Designing a nanobody against a bacterial dUTPase

The target was a bacterial deoxyuridine 5'-triphosphate nucleotidohydrolase, or dUTPase, an enzyme that hydrolyzes dUTP and so helps keep uracil out of DNA. The site was a surface of strands and loops, mixing hydrophobic side chains with exposed backbone and charged groups.

Target sequence: MNNINICITKLPNYKDLPLPKHATQQSAGVDLVAAIENNISIKPGQIELVPAGISIAIPEGFEGQVRPRSGLSFKHGITVINAPGTIDSDYRGEIKVPLINLGNKNFTIERGMRIAQLVIAKYEKIEWNLVDQLHINNSRGDAGFGSTGLKSK

Starting nanobody: QVQLVESGGGSVQAGGSLRLSCAASGRTFSIDAMAWFRQAPGKERENVAVIILRIGRTYYAESVKGRFTISRDNAKNTVYLQMNSLKPEDTAVYYCAAWRVSFSRGSFNDLKTYWGQGTQVTVSS

The predicted pose of the binder on its target:
């Protein structure tokens, strides 16, 4: 696995918070923290868009994915509404985390709290190769596919 | 960009059931969550149920837990609210809502909320 270099800038609300780091050497993502000045309370069923105080430049061919933290989800019912939240390679705005409270108690977010993780993933662009039939193999064995299935003229 | 149309409202006696539907059209592939809200006369609009579309996780207001079920039909871009054991206190206009989050160029303050026009539910004693 080769490391990928990603330019990152701290926005004014980030101030002296440390740069995102992997939670462990084996973690797929780095922690995003709440770059807020005042606490945010999320009532059950509410959504809050929480600033992470950074902007990044993802290289073409890669995407950013904003994923929930398992601890917040398991213990408090806090998750990322659009998980995995895609950050396109041309996005240069502040990363914000749309958290929803699916629990039954108010949840308070404090400055510097780890609120999500960011994973950088490679993707492949596709080109279609249209065919009349797919070969039947051990992956499925779909007898319902038939000779008349996906044919088009 | 997203249009929501509710249906299935009406009148029912206490203890009865109704099933509300919310059909989404337009840029529906970008919707992250859908919800039902309700507003009774003289009260604030309250969240009744939420479903996160990608993973199917749900939230229910305490007043409806065990009686209401939110679900979706992925093939039809439709979200349902099955309302059982209805009480007069459930009388309200029910609104469908949808949320969309985008991480695109430009300003990132892009949490969009879409609302339907509402459907009346009346539960008589």
């Amino acid at each position: 696995m080769n490391n990928i270099n990603i330019c990152i800038t701290k926005l004014p609300n980030y101030k002296d918070l440390p740069l995102p780091k992997h939670a462990t050497q084996q973690s797929a993502g780095v922690d995003l923290v709440a770059a807020i000045e005042n606490n945010i309370s999320i009532k059950p069923g509410q959504i809050e868009l929480v600033p992470a105080g950074i902007s990044i430049a993802i290289p073409e061919g890669f995407e950013g994915q904003v994923r929930p933290r398992s601890g917040l989800s398991f213990k408090h019912g806090i998750t990322v509404i659009n998980a995995p939240g895609t950050i396109d390679s041309d996005y240069r705005g502040e990363i914000k985390v749309p958290l929803i409270n699916l629990g039954n108690k108010n949840f308070t977010i404090e400055r510097g709290m780890r609120i999500a993780q960011l994973v950088i993933a490679k993707y492949e662009k596709i080109e279609w190769n249209l065919v009349d039939q797919l070969h039947i193999n051990n992956s499925r064995g779909d007898a319902g596919f038939g000779s008349t299935g996906l044919k088009s003229k | 960009q997203v249009q929501l149309v509710e249906s299935g409202g009406g009148s029912v006696q206490a203890g009865g059931s109704l099933r509300l539907s919310c059909a989404a059209s337009g840029r529906t592939f970008s919707i992250d969550a859908m919800a039902w809200f309700r507003q009774a006369p003289g009260k604030e609009r309250e969240n009744v149920a939420v479903i996160i579309l990608r993973i199917g996780r749900t939230y229910y207001a305490e007043s409806v837990k065990g009686r209401f079920t939110i679900s979706r039909d992925n093939a039809k871009n439709t979200v349902y609210l099955q309302m059982n054991s209805l009480k007069p206190e459930d009388t309200a206009v029910y609104y469908c809502a949808a949320w969309r989050v985008s991480f695109s160029r430009g300003s990132f303050n892009d949490l969009k909320t879409y609302w339907g026009q509402g459907t009346q539910v009346t539960v008589s004693s």

Residues were numbered sequentially along each chain, without an antibody numbering scheme. All structures and binding effects were computed, and none was measured.

At the start, the binder's CDR1 lay against target Ile81 and Asn82, CDR2 reached target Pro44, Ala83 and Leu102, and CDR3 stretched from target Ile47 and Leu49 to Asp90. Each candidate added several mutations to the reference, the best design so far, which was initially the starting nanobody.

Our calculations indicated that I52T, R54I and T58I, all in CDR2, together disfavored complex formation. Binder Arg54 had hydrogen-bonded to the backbone of target Ala83, which an isoleucine side chain cannot do. Binder Ile52 had grazed target Ile81, Ile100 and Leu102, while Thr58 had no stable partner. The candidate could not be placed reliably, so its own contacts were unknown.

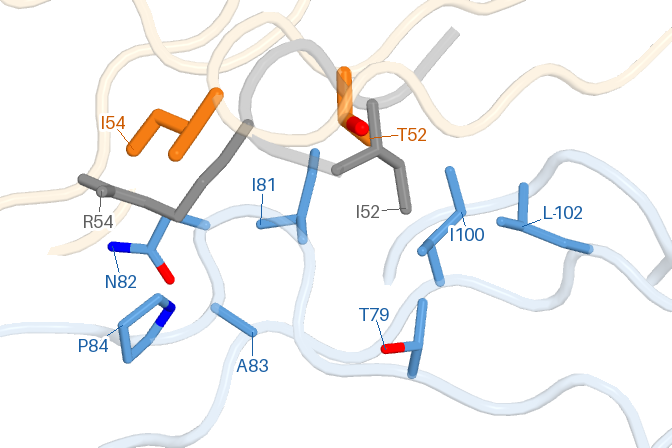
R54I and I52T near target Ile81, Ala83 and Leu102, with old side chains gray, new ones orange and target residues blue. Dashes in these pictures mark polar contacts in a single prediction; the text counts only contacts that most of the models share.

D32L in CDR1, with R105I and F108L in CDR3, appeared in the model to impair binding severely. Binder Asp32 had rested against target Ile81 and Asn82, Phe108 had brushed target Tyr91, and Arg105 had formed a salt bridge with target Asp90. Removing that charge pair may have contributed, but the new binding geometry was uncertain.

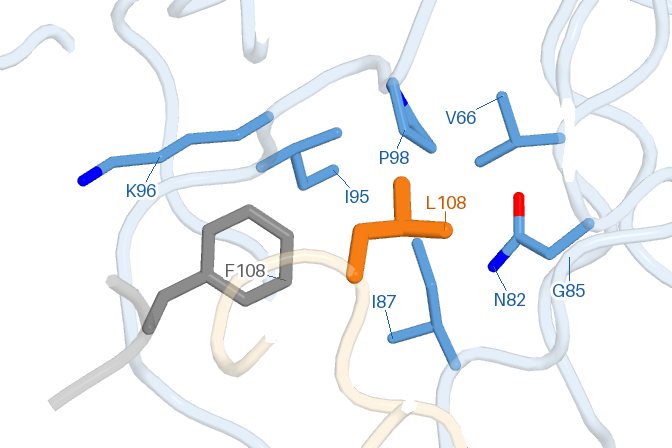
F108L laid onto the earlier pose, near target Val66, Ile87 and Pro98.

What W99H, S107G and F108Q in CDR3 did to predicted binding was improve it greatly. Binder Trp99 had touched target Ile47 and Ile81, whereas the smaller histidine kept only Ile47. Binder Gly107 came lightly against target Tyr91 and Gly93, where serine had no steady contact, and Gln108 grazed Tyr91 as phenylalanine had. These contacts did not explain the gain, though less bulk and a flexible glycine may have helped the loop settle. This candidate became the reference.

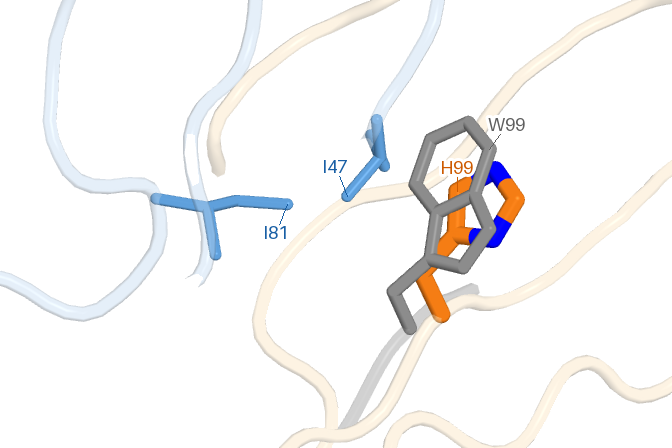
W99H beside target Ile47 and Ile81.

The binder bearing D32G, R54I and R57H was predicted to stick much less well than the reference. Binder Arg54 had hydrogen-bonded to the backbone of target Asn82 and Ala83, but isoleucine merely skimmed Asn82. Binder His57 preserved the contact with target Leu102, and Gly32 kept a faint one with target Ile81. The lost hydrogen bonding was the most visible cost.

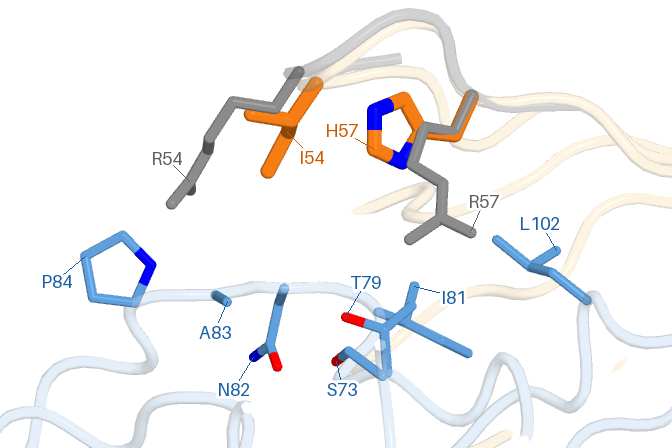
R54I and R57H near target Asn82, Ala83 and Leu102.

The next change was D32Y, R54F and H99L, and the modelled hold on the target was far looser. Aromatic rings replaced binder Asp32, near target Ile81, and Arg54, again removing a donor to the target backbone. Leucine replaced binder His99 beside target Ile47. No dependable pose emerged to show where the greasier side chains went.

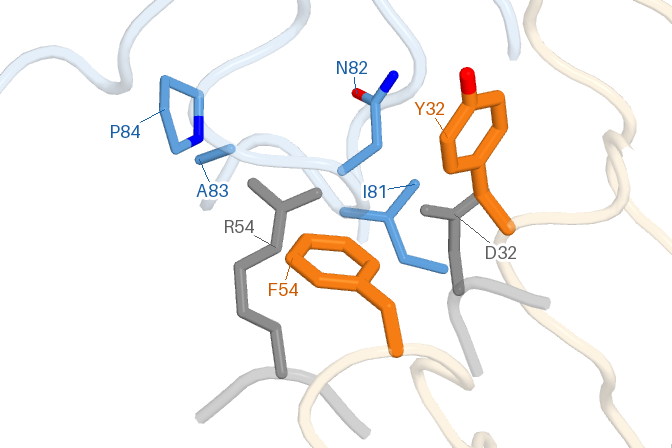
D32Y and R54F near target Ile81, Asn82, Ala83 and Pro84.

Our calculations indicated that I52L, F103K and K112R favored complex formation. Binder residue 52 traded target Leu102 for Ile81 and Ile100, while binder Val50 gained target Ile100 and Val101 gained target Ile81. Binder Phe103 had lain against target Ile87 and Tyr91, but lysine only brushed Thr86, and residue 112 had no steady contact before or after. The binder also lost the contact of Ala33 with target Ile81 and the salt bridge from Arg105 to target Asp90. Better hydrophobic packing may have outweighed these losses, and all three mutations were carried forward.

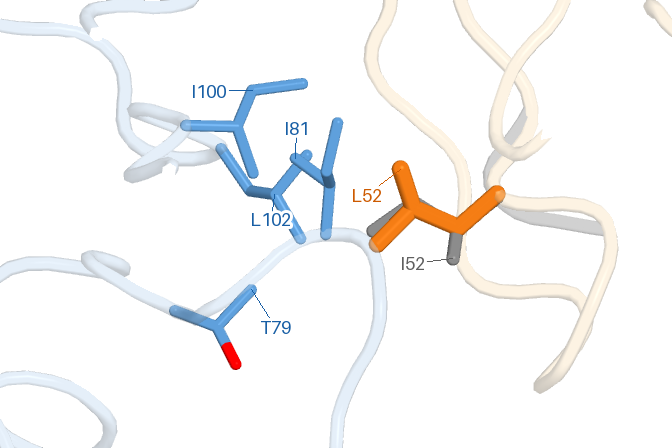
I52L among target Thr79, Ile81, Ile100 and Leu102.

R54D, R57Y and V101P appeared, by computation, to impair binding heavily. Binder Arg54 had been hydrogen-bonding to the backbone of target Asn82 and Pro84, and aspartate is poorly suited to facing carbonyl oxygens. Binder Arg57 had touched target Leu102, and Val101 had covered target Ile81, Asn82 and Pro98. Proline could also have distorted CDR3, but the complex was too uncertain to tell.

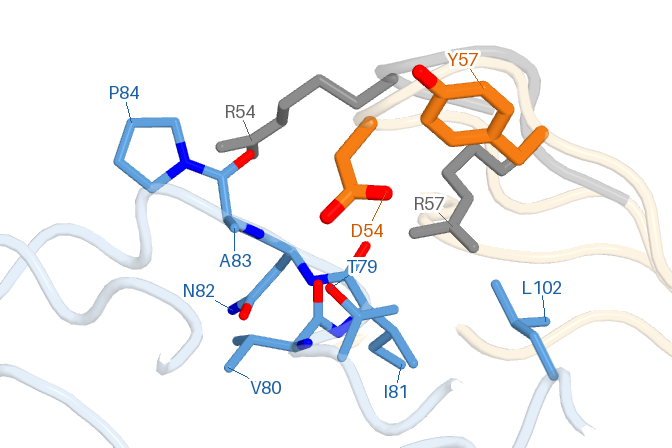
R57Y and R54D laid onto the earlier pose, near target Asn82, Pro84 and Leu102.

What R54S, K103Y and L111W did to predicted binding was reduce it sharply. Binder Tyr103 reached well beyond the lysine, touching target Val66, Thr86, Ile87 and Tyr91 and hydrogen-bonding to the Lys96 backbone. Binder Trp111 added target Pro98 to leucine's partners, Ile47 and Leu49. However, binder Ser54 lacked arginine's backbone hydrogen bonds, and Val101 lost target Ile81. The added aromatic contact evidently did not rescue the combination.

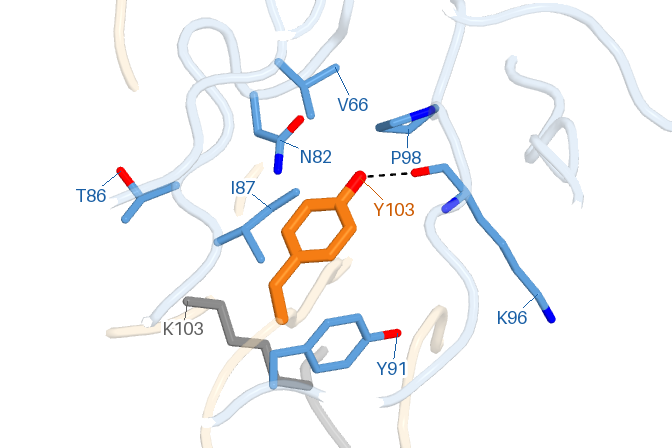
K103Y near target Val66, Thr86, Tyr91 and Lys96, with the old binder laid onto the new pose.

The binder bearing V50M, R54F and Y59L was expected to stick far worse than the reference. Binder Val50 had rested on target Ile100, and Tyr59 had touched target Pro44, Gly45 and Leu102 while hydrogen-bonding to the Pro44 backbone. The new side chains at 54 and 59 could not supply the old hydrogen bonds, a plausible cost, although no trustworthy pose was obtained.

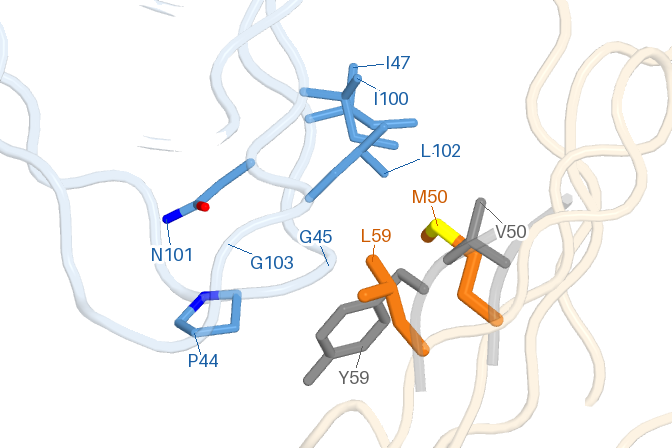
Y59L and V50M near target Pro44, Gly45, Ile100 and Leu102.

With D32N, N109L and L111V, the computed hold on the target was tighter. Binder Asn109 had hydrogen-bonded to the backbone of target Lys96, whereas leucine settled against target Leu49 and Pro98, a good chemical match. Binder Val111 retained target Ile47 and Leu49, and Asn32 retained target Ile81 but not Asn82. The whole pose shifted: framework Phe37 met target Gly45 and Gln46, and framework Glu44 formed a salt bridge with target Lys43. In exchange, binder Asn47 lost its hydrogen bond to target Gly45, Val50 left target Ile100, and Leu52 left target Ile81. This candidate became the reference.

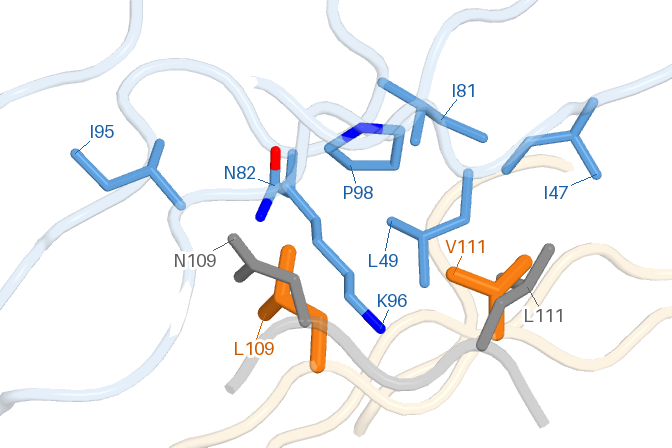
N109L and L111V near target Ile47, Leu49, Lys96 and Pro98.

Our calculations indicated that H99M, Q108R and V111W strongly disfavored complex formation. Binder His99 now hydrogen-bonded to the backbone of target Gly45 while touching Ile47 and Ile81, a dual role that methionine could not reproduce. Binder Gln108 had only grazed target Tyr91. Tryptophan may have crowded the place of binder Val111 beside target Ile47 and Leu49, but the candidate's placement was unresolved.

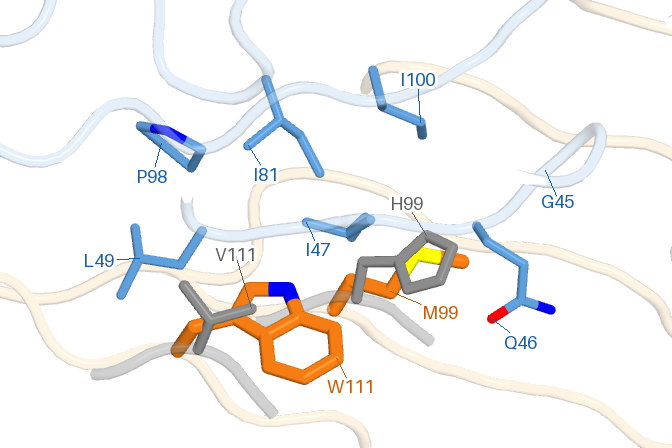
H99M and V111W near target Gly45, Ile47, Leu49 and Ile81.

A33I, Y59R and G107W appeared to impair modelled binding greatly. Binder Ile33 firmed up alanine's light contacts with target Ile81 and Ile100, and Arg59 kept target Leu102 while adding a hydrogen bond to its backbone. Where binder Gly107 had skimmed target Tyr91, tryptophan spread from Val66 to Ile95 and hydrogen-bonded to the Lys96 backbone. Binder Phe37 lost target Gln46, but that hardly explained so large a drop.

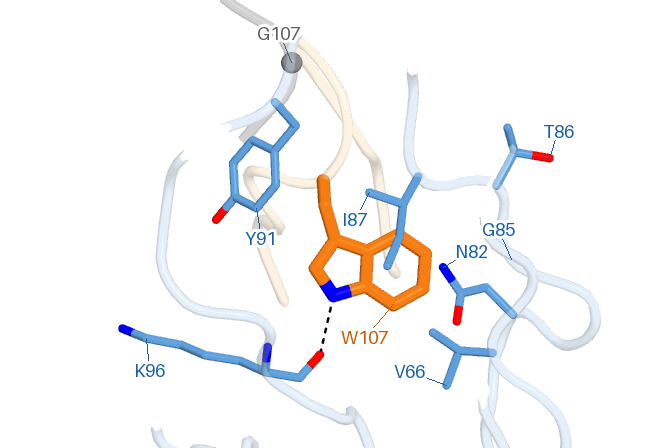
G107W near target Val66, Ile87, Tyr91 and Lys96, with the old binder laid onto the new pose.

What A33L, G106D and G107R did to predicted binding was reduce it. Binder Leu33 rested on target Ile100 alone, and Asp106 grazed target Tyr91 as glycine had. Binder Arg107 gained salt bridges with target Asp88 and Asp90, so the contacts gave no clear reason for the decline. Replacing adjacent glycines may have restricted the loop.

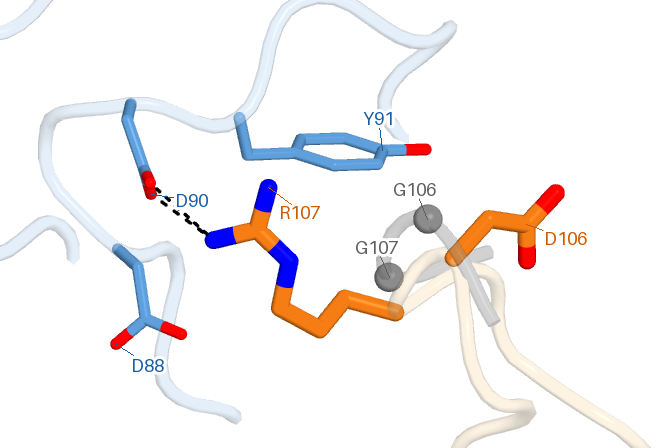
G107R and G106D near target Asp88, Asp90 and Tyr91.

The binder bearing N32L, L52Y and G107W was predicted to stick much worse than the reference. Binder Leu32 added target Asn82 to Ile81, Tyr52 moved from target Leu102 to Ile81, and Trp107 leaned on target Tyr91. Meanwhile, binder Val101 lost target Pro98, and Lys103 lost its hydrogen bond to the target Thr86 backbone. The larger side chains may have unseated CDR3.

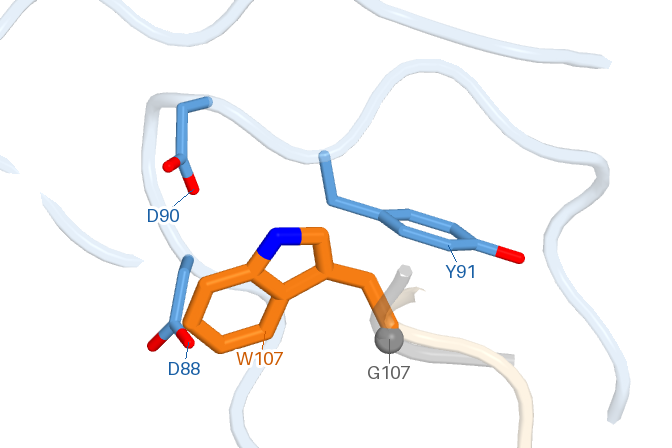
G107W near target Asp88, Asp90 and Tyr91.

With K103N, G107K and V111L, the modelled hold on the target was looser. In the reference, binder Lys103 both hydrogen-bonded to the target Thr86 backbone and paired with target Asp88. The shorter, neutral asparagine found no stable partner, a likely cost. Binder Lys107 only brushed target Tyr91, like glycine, while Leu111 added target Glu48 and Pro98 to Ile47 and Leu49.

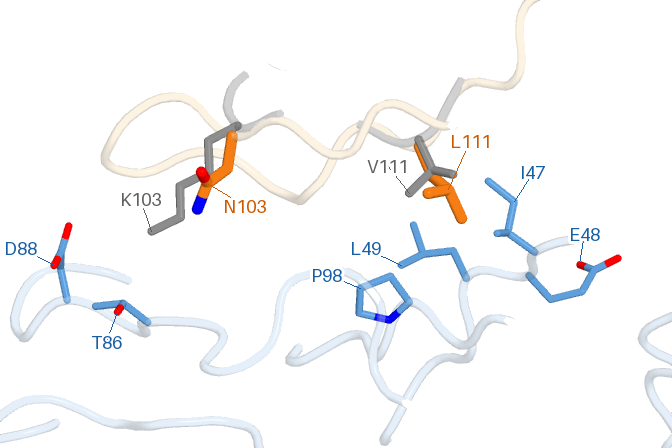
V111L and K103N near target Ile47, Leu49, Thr86 and Asp88.

Our calculations indicated that L52W, G107E and V111D strongly disfavored complex formation. Binder Leu52 had rested on target Leu102, and Gly107 had grazed target Tyr91. Glutamate at 107 risked repulsion from target Asp88 and Asp90, and aspartate at 111 put charge where valine had met target Ile47 and Leu49. Without a credible pose, these remained inferences.

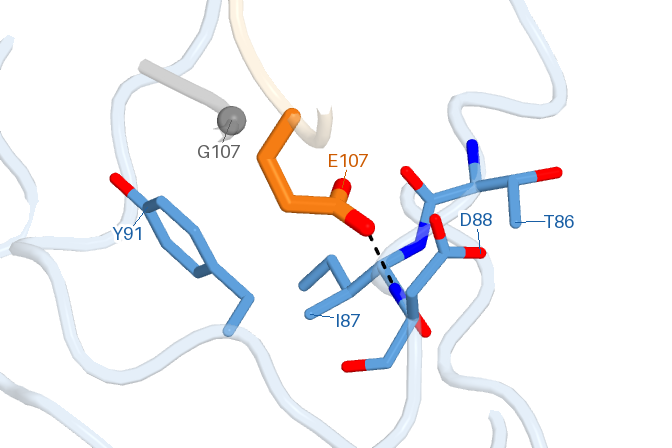
G107E near target Thr86, Ile87, Asp88 and Tyr91.

The best design overall therefore carried D32N, I52L, W99H, F103K, S107G, F108Q, N109L, L111V and K112R. Its interface was modelled with confidence, and its predicted binding was far better than that of the starting nanobody.

Final sequence: QVQLVESGGGSVQAGGSLRLSCAASGRTFSINAMAWFRQAPGKERENVAVILLRIGRTYYAESVKGRFTISRDNAKNTVYLQMNSLKPEDTAVYYCAAHRVSKSRGGQLDVRTYWGQGTQVTVSS

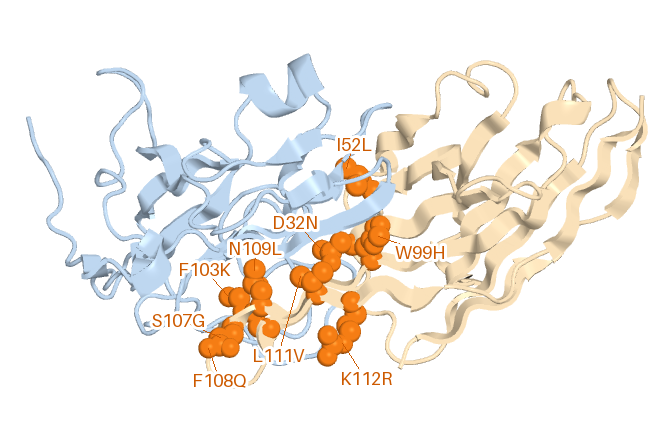
The final complex, with the target pale blue, the binder pale orange and side chains that differ from the start as orange spheres.

Because mutations always came in groups, no single one could be credited or blamed. Taken together, the predictions favored medium-sized aliphatic side chains on the target's hydrophobic surface: binder Val101, Leu109 and Val111 over target Ile47, Leu49 and Pro98, and binder Val50 and Leu52, alongside Tyr59, against target Leu102. They also favored well-placed polar groups: binder His99 at the target Gly45 backbone, Lys103 at target Thr86 and Asp88, and framework Glu44 and Glu62 at target Lys43 and Asn104, respectively. Binder Asn32 and His99 covered target Ile81.

The predictions argued for keeping binder Arg54 and Gly107, since every candidate replacing either fared worse, although Arg54 had no firm contact in the final pose. They disfavored combinations that put tryptophan at binder position 52, 107 or 111, acidic groups near the target's aspartates or hydrophobic patch, or nonpolar side chains in place of donors to its backbone. Above all, they favored a compact fit with polar partners satisfied over simply adding bulk and contact.